A surface that mixes opposite charges, hydrophobic side chains and exposed backbone asks a binder to satisfy several kinds of chemistry at once. The target here, a thioesterase domain-containing protein from Rhodospirillales, presented such a surface across its strands and adjoining loops, and the binder was a nanobody. Every structure and outcome below came from a computer prediction, and none was measured at the bench.

The target sequence was: MAHPTDWTLEHVRRHIEEGLPLVPLFNLEVVEASPERGLLRLNEGAPVRRPGGSVAGPVQFALADVATYALILAVKRDPAAVTVDMAINFLRPAMTLPLLAEATTLRAGRRLFTADVRISEEASGKLVAQATTTYALSDWAGQ

The starting nanobody was: EVQLVESGGGLVQAGGSLRLSCVASGIIDSYSGLAWYRQPPGNERDWVATIRDDRTNYADSVKGRFTVSRDNAKNTLYLQMNSLEPEDTATYYCWDIRRDIWGQGTLVTVSS

Folding the sequences together gives this model.
């Protein structure tokens, strides 16, 4: 098993876009994937709004989840990591697009990776949701 | 450790122009963005404009009249305000969105 030594932003983008059908489906964009954060944008163009015009909660969940995954690729280089938990708080109706999701590390353990994700409206900067996510890291048998 | 200091406010007649500056001490987070907000007398803060790297966004009330820009070498955010109206009277604040750090504000008064 090959373990990549560097995950560039373009490598992360390609991996996520090719491996996660929800990304093109919801028009998600990987903006940054670095040890400091995973940053994703939810762009206009996909049917992501509920009646009343706000962005649907399940779409925000997906946005937070992929933002965490991008962070994990940058920090742990573990493409086999999987979500095991997420708690999300919807703080305000998300009325404008794009949305930005910023994932930052709370704890990078051996088996578990926990992140804080903040979702805001790109234009105004207003915080619309916060999530705490946990991923199970894979065992790297060939490391 | 980041501090933001606004300047350039003052009294101006309707139809006039002002340029506000916001100087940051320390490292600016270019991609999370910097924003201008304003607080009209007796009202809450309203969003005015945001710049994130090379992308800009404007509130509808200021589109075409206001331009936000950044000089990274000087760690300075600018707001060029043209065709000012009395309704633009407010204290203007810059905001480092990621760090949730606000400046102290600069007062703009537009007289009729």

Residues are numbered sequentially along each chain, without an antibody numbering scheme. Each design added one mutation to the baseline, the best design up to that point.

With aspartate in place of Tyr31 in CDR1, the nanobody ranked far worse than the start. The tyrosine had rested against target Val31 and Leu39 and hydrogen-bonded to target Arg41. The mutant could not be placed reliably, so its contacts were unknown, but a short, charged side chain was probably a poor cover for that hydrophobic patch.

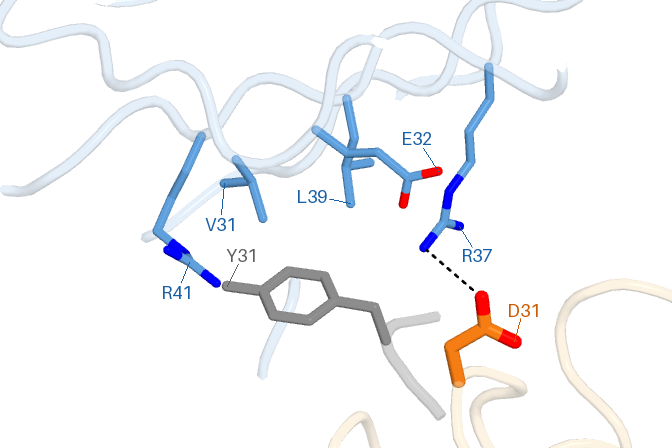
Aspartate in place of binder Tyr31 near target Val31, Leu39 and Arg41, with the old side chain gray, the new one orange and target residues blue. In every panel, a dashed line is a polar contact in that particular model; the discussion ignores those that don't recur across predictions.

Methionine in place of Asn57 in CDR2 gave a better predicted binder. Asparagine had lain against target Ala123, whereas methionine reached both Ala123 and neighboring Glu122. The longer, less polar side chain seemed to cover more of this target loop, and Met57 joined the baseline.

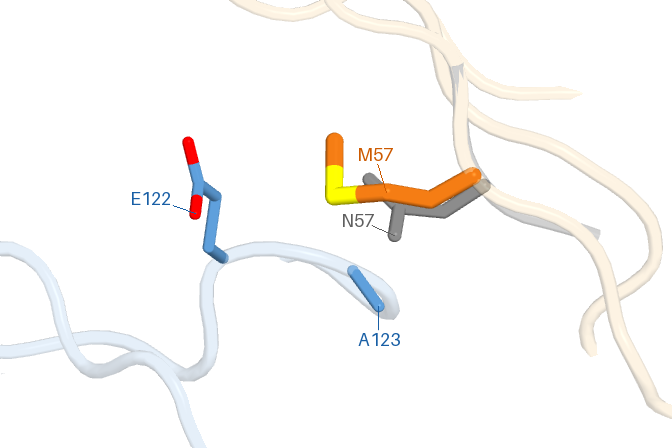
Methionine in place of binder Asn57, with target Glu122 and Ala123.

Serine in place of Arg55, also in CDR2, sent computed binding down. The arginine had formed a salt bridge with target Glu122 and leaned on target Arg41 despite their shared positive charge. Serine made no consistent contact, suggesting that those interactions had been worth more than any repulsion they brought.

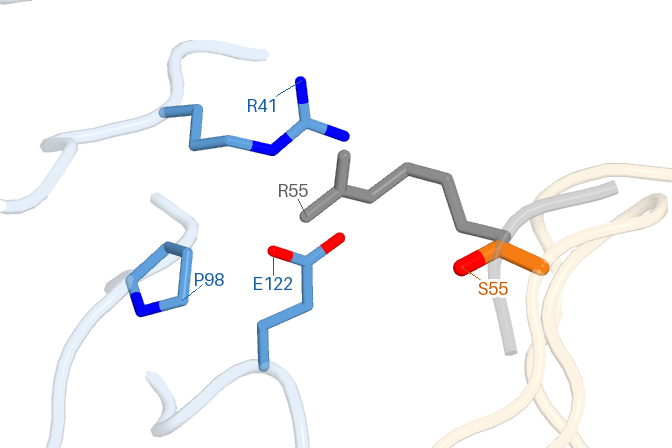
Serine in place of binder Arg55, with target Arg41, Pro98 and Glu122.

Tyrosine in place of Ser32 in CDR1 was predicted to stabilize the complex. In the baseline, serine only grazed target Arg37. Tyrosine lay against target Leu100 and Glu102 and hydrogen-bonded to the glutamate, while binder Arg52 gave up its own contact with Leu100. The ring probably filled space that serine had left open, and Tyr32 was carried forward with Met57.

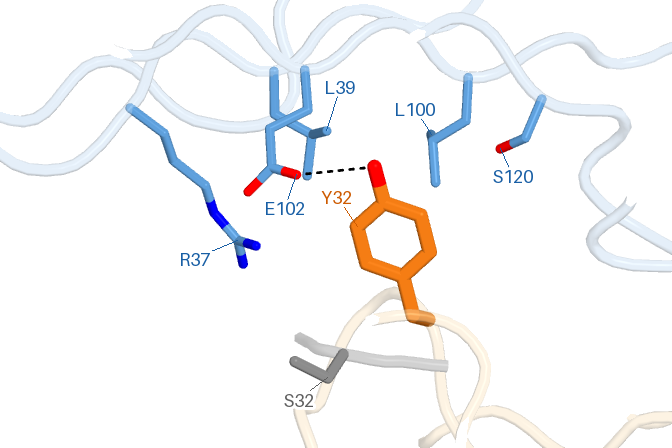
Tyrosine in place of binder Ser32, with target Arg37, Leu100 and Glu102.

Asparagine in place of Arg98 in CDR3 had a strongly negative predicted effect. Although close to the positive target Arg37, the arginine had pressed against target Glu102 and formed a salt bridge with it. Asparagine, shorter and neutral, merely brushed Arg37. Binder Tyr32 also lost its Leu100 contact and its hydrogen bond to Glu102, so the damage appeared to spread, and added packing by binder Arg52 and Arg55 did not make up for it.

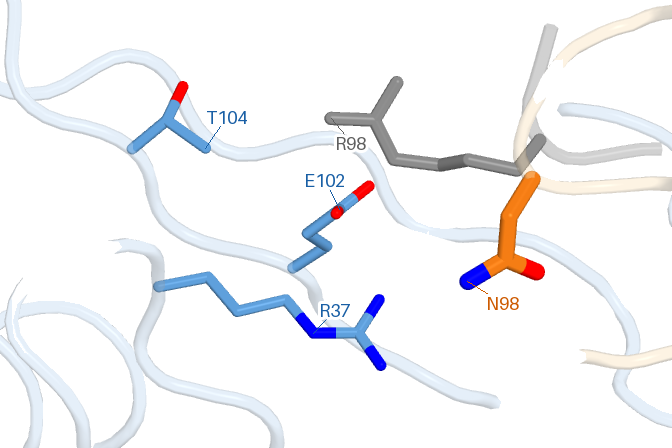
Asparagine in place of binder Arg98, with target Arg37 and Glu102.

The design with leucine in place of Ile97 in CDR3 was a much poorer predicted binder. Both side chains sat against target Gly125, so the contacts did not explain the drop. Isoleucine branches closer to the backbone than leucine does, which might have mattered for the shape of CDR3.

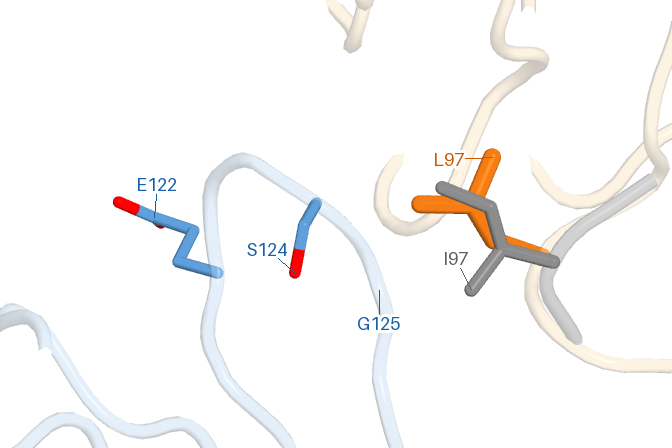
Leucine in place of binder Ile97, with target Ser124 and Gly125.

Isoleucine in place of binder Tyr32 left computed binding about level. It made only glancing contact with target Arg37, Leu39, Leu100 and Glu102, and lacked the tyrosine's hydrogen bond to Glu102. That bond therefore seemed dispensable, and uncharged bulk may have been the useful property the two residues shared. The baseline kept Tyr32.

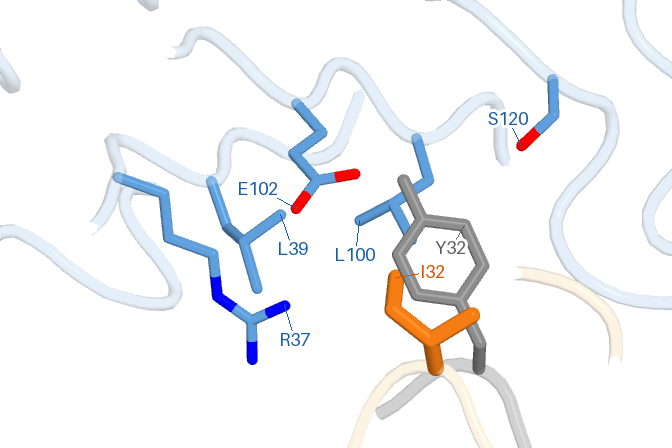
Isoleucine in place of binder Tyr32, with target Arg37, Leu39, Leu100 and Glu102.

With threonine in place of binder Tyr31, the design ranked worse. Packing against target Val31 and Leu39 gave way to a backbone hydrogen bond with target Arg37. Binder Asp29 lost its salt bridge to that arginine, and binder Tyr32 and Arg52 came away from target Leu100 and Glu122, respectively. Threonine was probably too small to stand in for the ring.

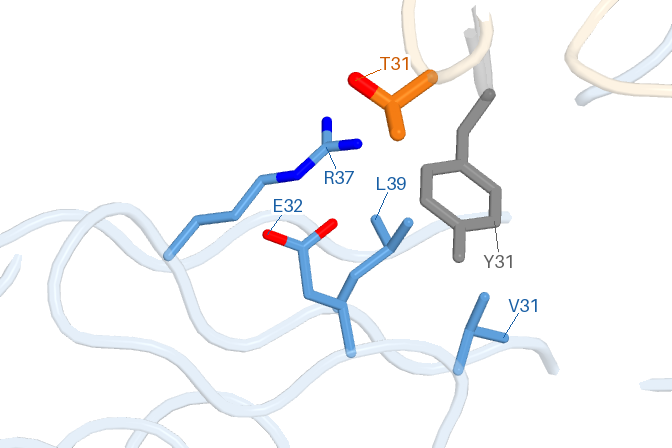
Threonine in place of binder Tyr31, with target Val31, Arg37 and Leu39.

Isoleucine in place of Arg52 in CDR2 was predicted to destabilize the complex severely. The arginine had lain along target Glu122, but no trustworthy arrangement emerged for the mutant. One plausible reading was that a branched, nonpolar side chain had little to offer an acidic residue and its exposed backbone.

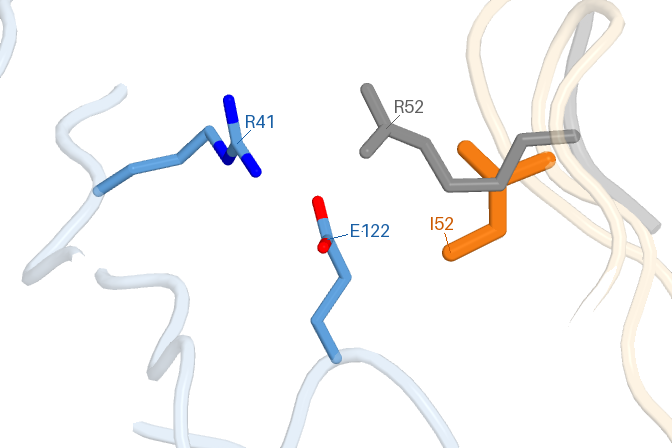
Isoleucine in place of binder Arg52, overlaid on the baseline pose, with target Arg41 and Glu122.

Phenylalanine in place of binder Tyr31 ranked about the same as the baseline. It preserved the contacts with target Val31 and Leu39 and added Arg41 and Leu100, while binder Tyr32 reached target Leu39. Set beside aspartate and threonine, this suggested that the aromatic ring mattered and its hydroxyl was optional. The extra contacts brought no clear gain, and Tyr31 stayed.

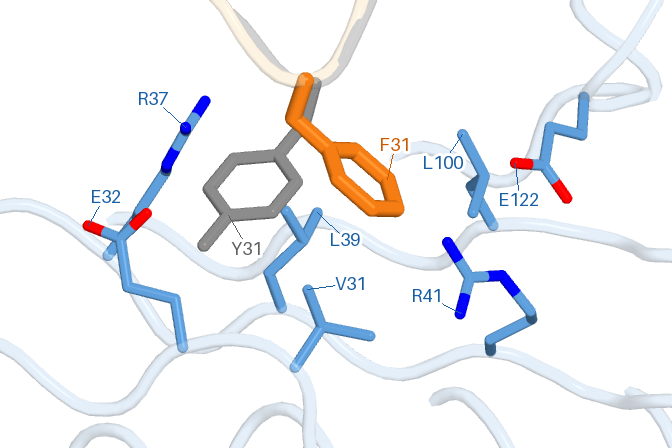
Phenylalanine in place of binder Tyr31, with target Val31, Leu39, Arg41 and Leu100.

For arginine in place of binder Tyr32, the predicted effect was negative. The new side chain left target Leu100 and Glu102 for a salt bridge with target Glu32, close to the like charge of target Arg37. Binder Arg52 and Arg55 gained some packing, but binder Asp29 lost its salt bridge and Tyr31 lost its hold on the hydrophobic patch. The new charge pair apparently came at the cost of unseating CDR1.

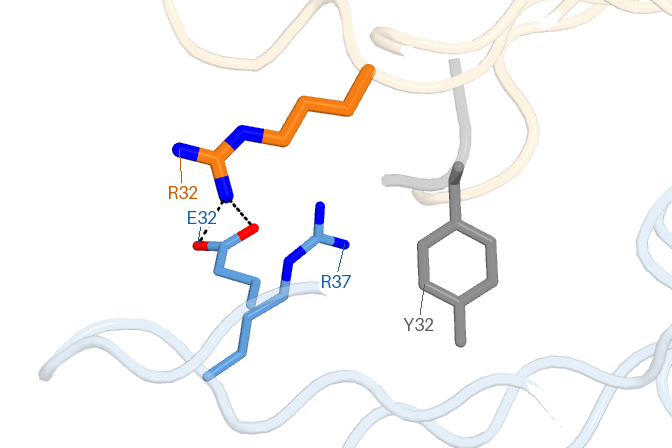
Arginine in place of binder Tyr32, with the earlier binder overlaid on the new pose beside target Glu32 and Arg37.

With asparagine in place of Trp95 in CDR3, computed binding went down sharply. Tryptophan had rested on target Gly125, whereas asparagine found no lasting contact. Glycine leaves its backbone open to a broad, flat ring, and the small amide probably could not cover the same surface.

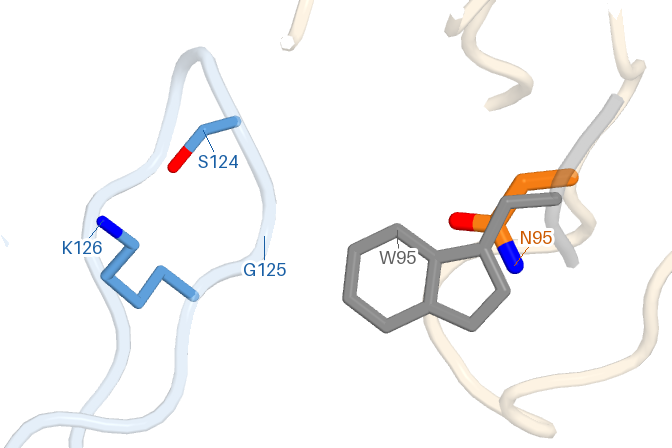
Asparagine in place of binder Trp95, with target Ser124, Gly125 and Lys126.

With tyrosine in place of binder Met57, computed binding went up. Tyrosine retained methionine's contacts with target Glu122 and Ala123, extended to target Pro98 and hydrogen-bonded to Glu122. Binder Arg55 also settled against target Arg41. Aromatic rings often pack well against proline, and the progression from asparagine through methionine to tyrosine suggested that wider coverage helped here. Tyr57 entered the baseline alongside Tyr32.

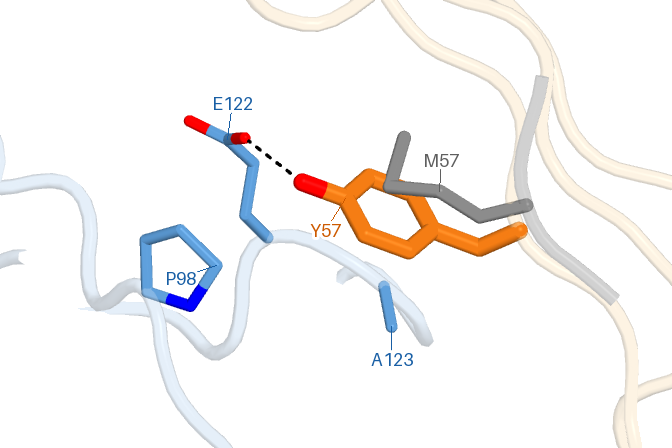
Tyrosine in place of binder Met57, with target Pro98, Glu122 and Ala123.

Serine in place of binder Arg52 made a poorer predicted binder. Arginine had touched target Glu122 and hydrogen-bonded to its backbone, and serine still offered that residue both packing and a hydrogen bond. However, binder Arg55 traded its salt bridge with Glu122 for one with target Glu29 and a hydrogen bond to target Asn43, and binder Tyr32 lost its bond to Glu102. This rearrangement may have caused the decline, while serine's polarity may have made it less costly than isoleucine.

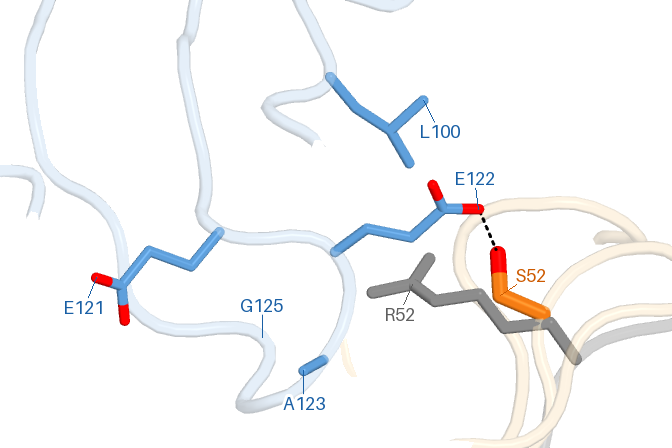
Serine in place of binder Arg52, with target Leu100, Glu122 and Ala123.

Aspartate in place of binder Arg55 ranked far worse. The arginine had paired with target Glu122 and lain against target Arg41, and the mutant's position on the target was too uncertain to interpret. Serine had only removed the positive charge, whereas aspartate reversed it, so repulsion from Glu122 was a likely reason for the larger penalty.

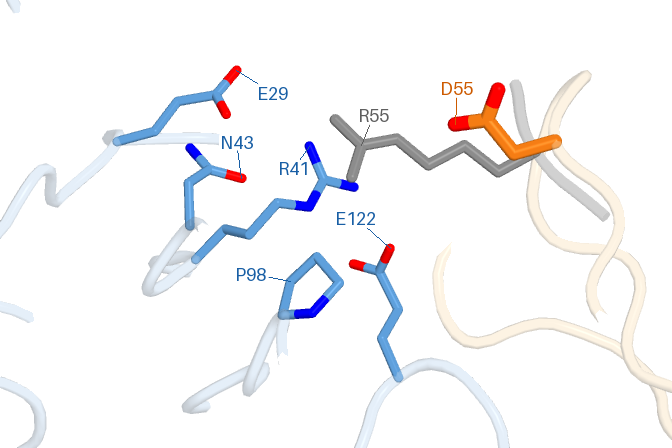
Aspartate in place of binder Arg55, overlaid on the baseline pose, with target Glu29, Arg41 and Glu122.

Glutamate in place of Asp29 in CDR1 was predicted to destabilize the complex. Either acid formed a salt bridge with target Arg37, so the local contact did not account for the result. Elsewhere, binder Arg55 lost its salt bridge to target Glu122 and binder Arg98 stopped packing against target Glu102. The longer side chain may have shifted how the nanobody sat.

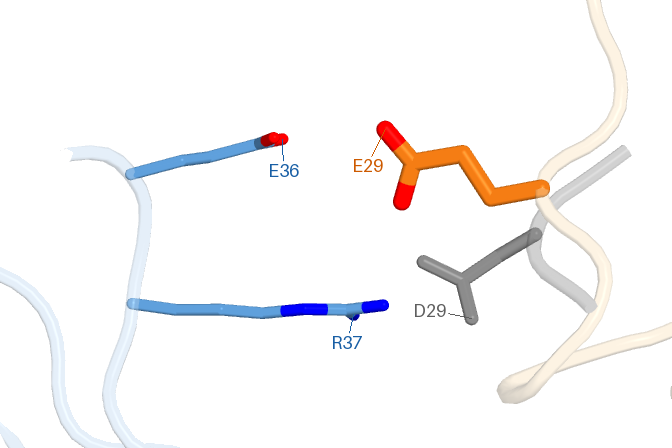
Glutamate in place of binder Asp29, with target Glu36 and Arg37.

The best design overall carried tyrosine in place of Ser32 and tyrosine in place of Asn57. It ranked far better than the start, and its interface was predicted with confidence.

Its sequence was: EVQLVESGGGLVQAGGSLRLSCVASGIIDSYYGLAWYRQPPGNERDWVATIRDDRTYYADSVKGRFTVSRDNAKNTLYLQMNSLEPEDTATYYCWDIRRDIWGQGTLVTVSS

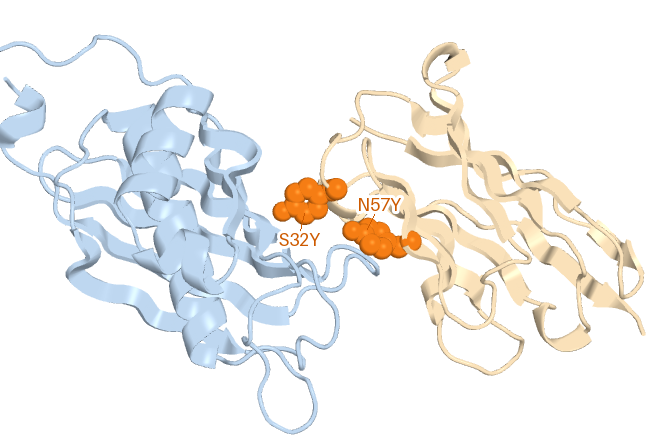
The whole final complex, with the target pale blue, the binder pale orange and the changed side chains, Tyr32 and Tyr57, as orange spheres.

On the target's strands, the predictions favored an aromatic ring at binder position 31, over target Val31 and Leu39, and a bulky, uncharged residue at position 32, near target Leu100 and Glu102. They also favored salt bridges from binder Asp29 to target Arg37 and from binder Arg98 to target Glu102.

Along the target loop from Glu122 to Gly125, they favored binder arginines at 52 and 55, a tyrosine at 57 that also reached target Pro98, and binder Trp95 and Ile97 against the glycine. The nanobody's Tyr37, Trp47 and Thr50 hydrogen-bonded to this loop's backbone, although no mutation tested their importance.

The predictions argued against putting charge at binder positions 31 or 32, shrinking the rings at 31 or 95, and replacing the interface arginines, even those that sat near a like charge. Side-chain length and branching also appeared to count, since glutamate at binder position 29 and leucine at 97 both lowered computed binding while keeping the original local contact.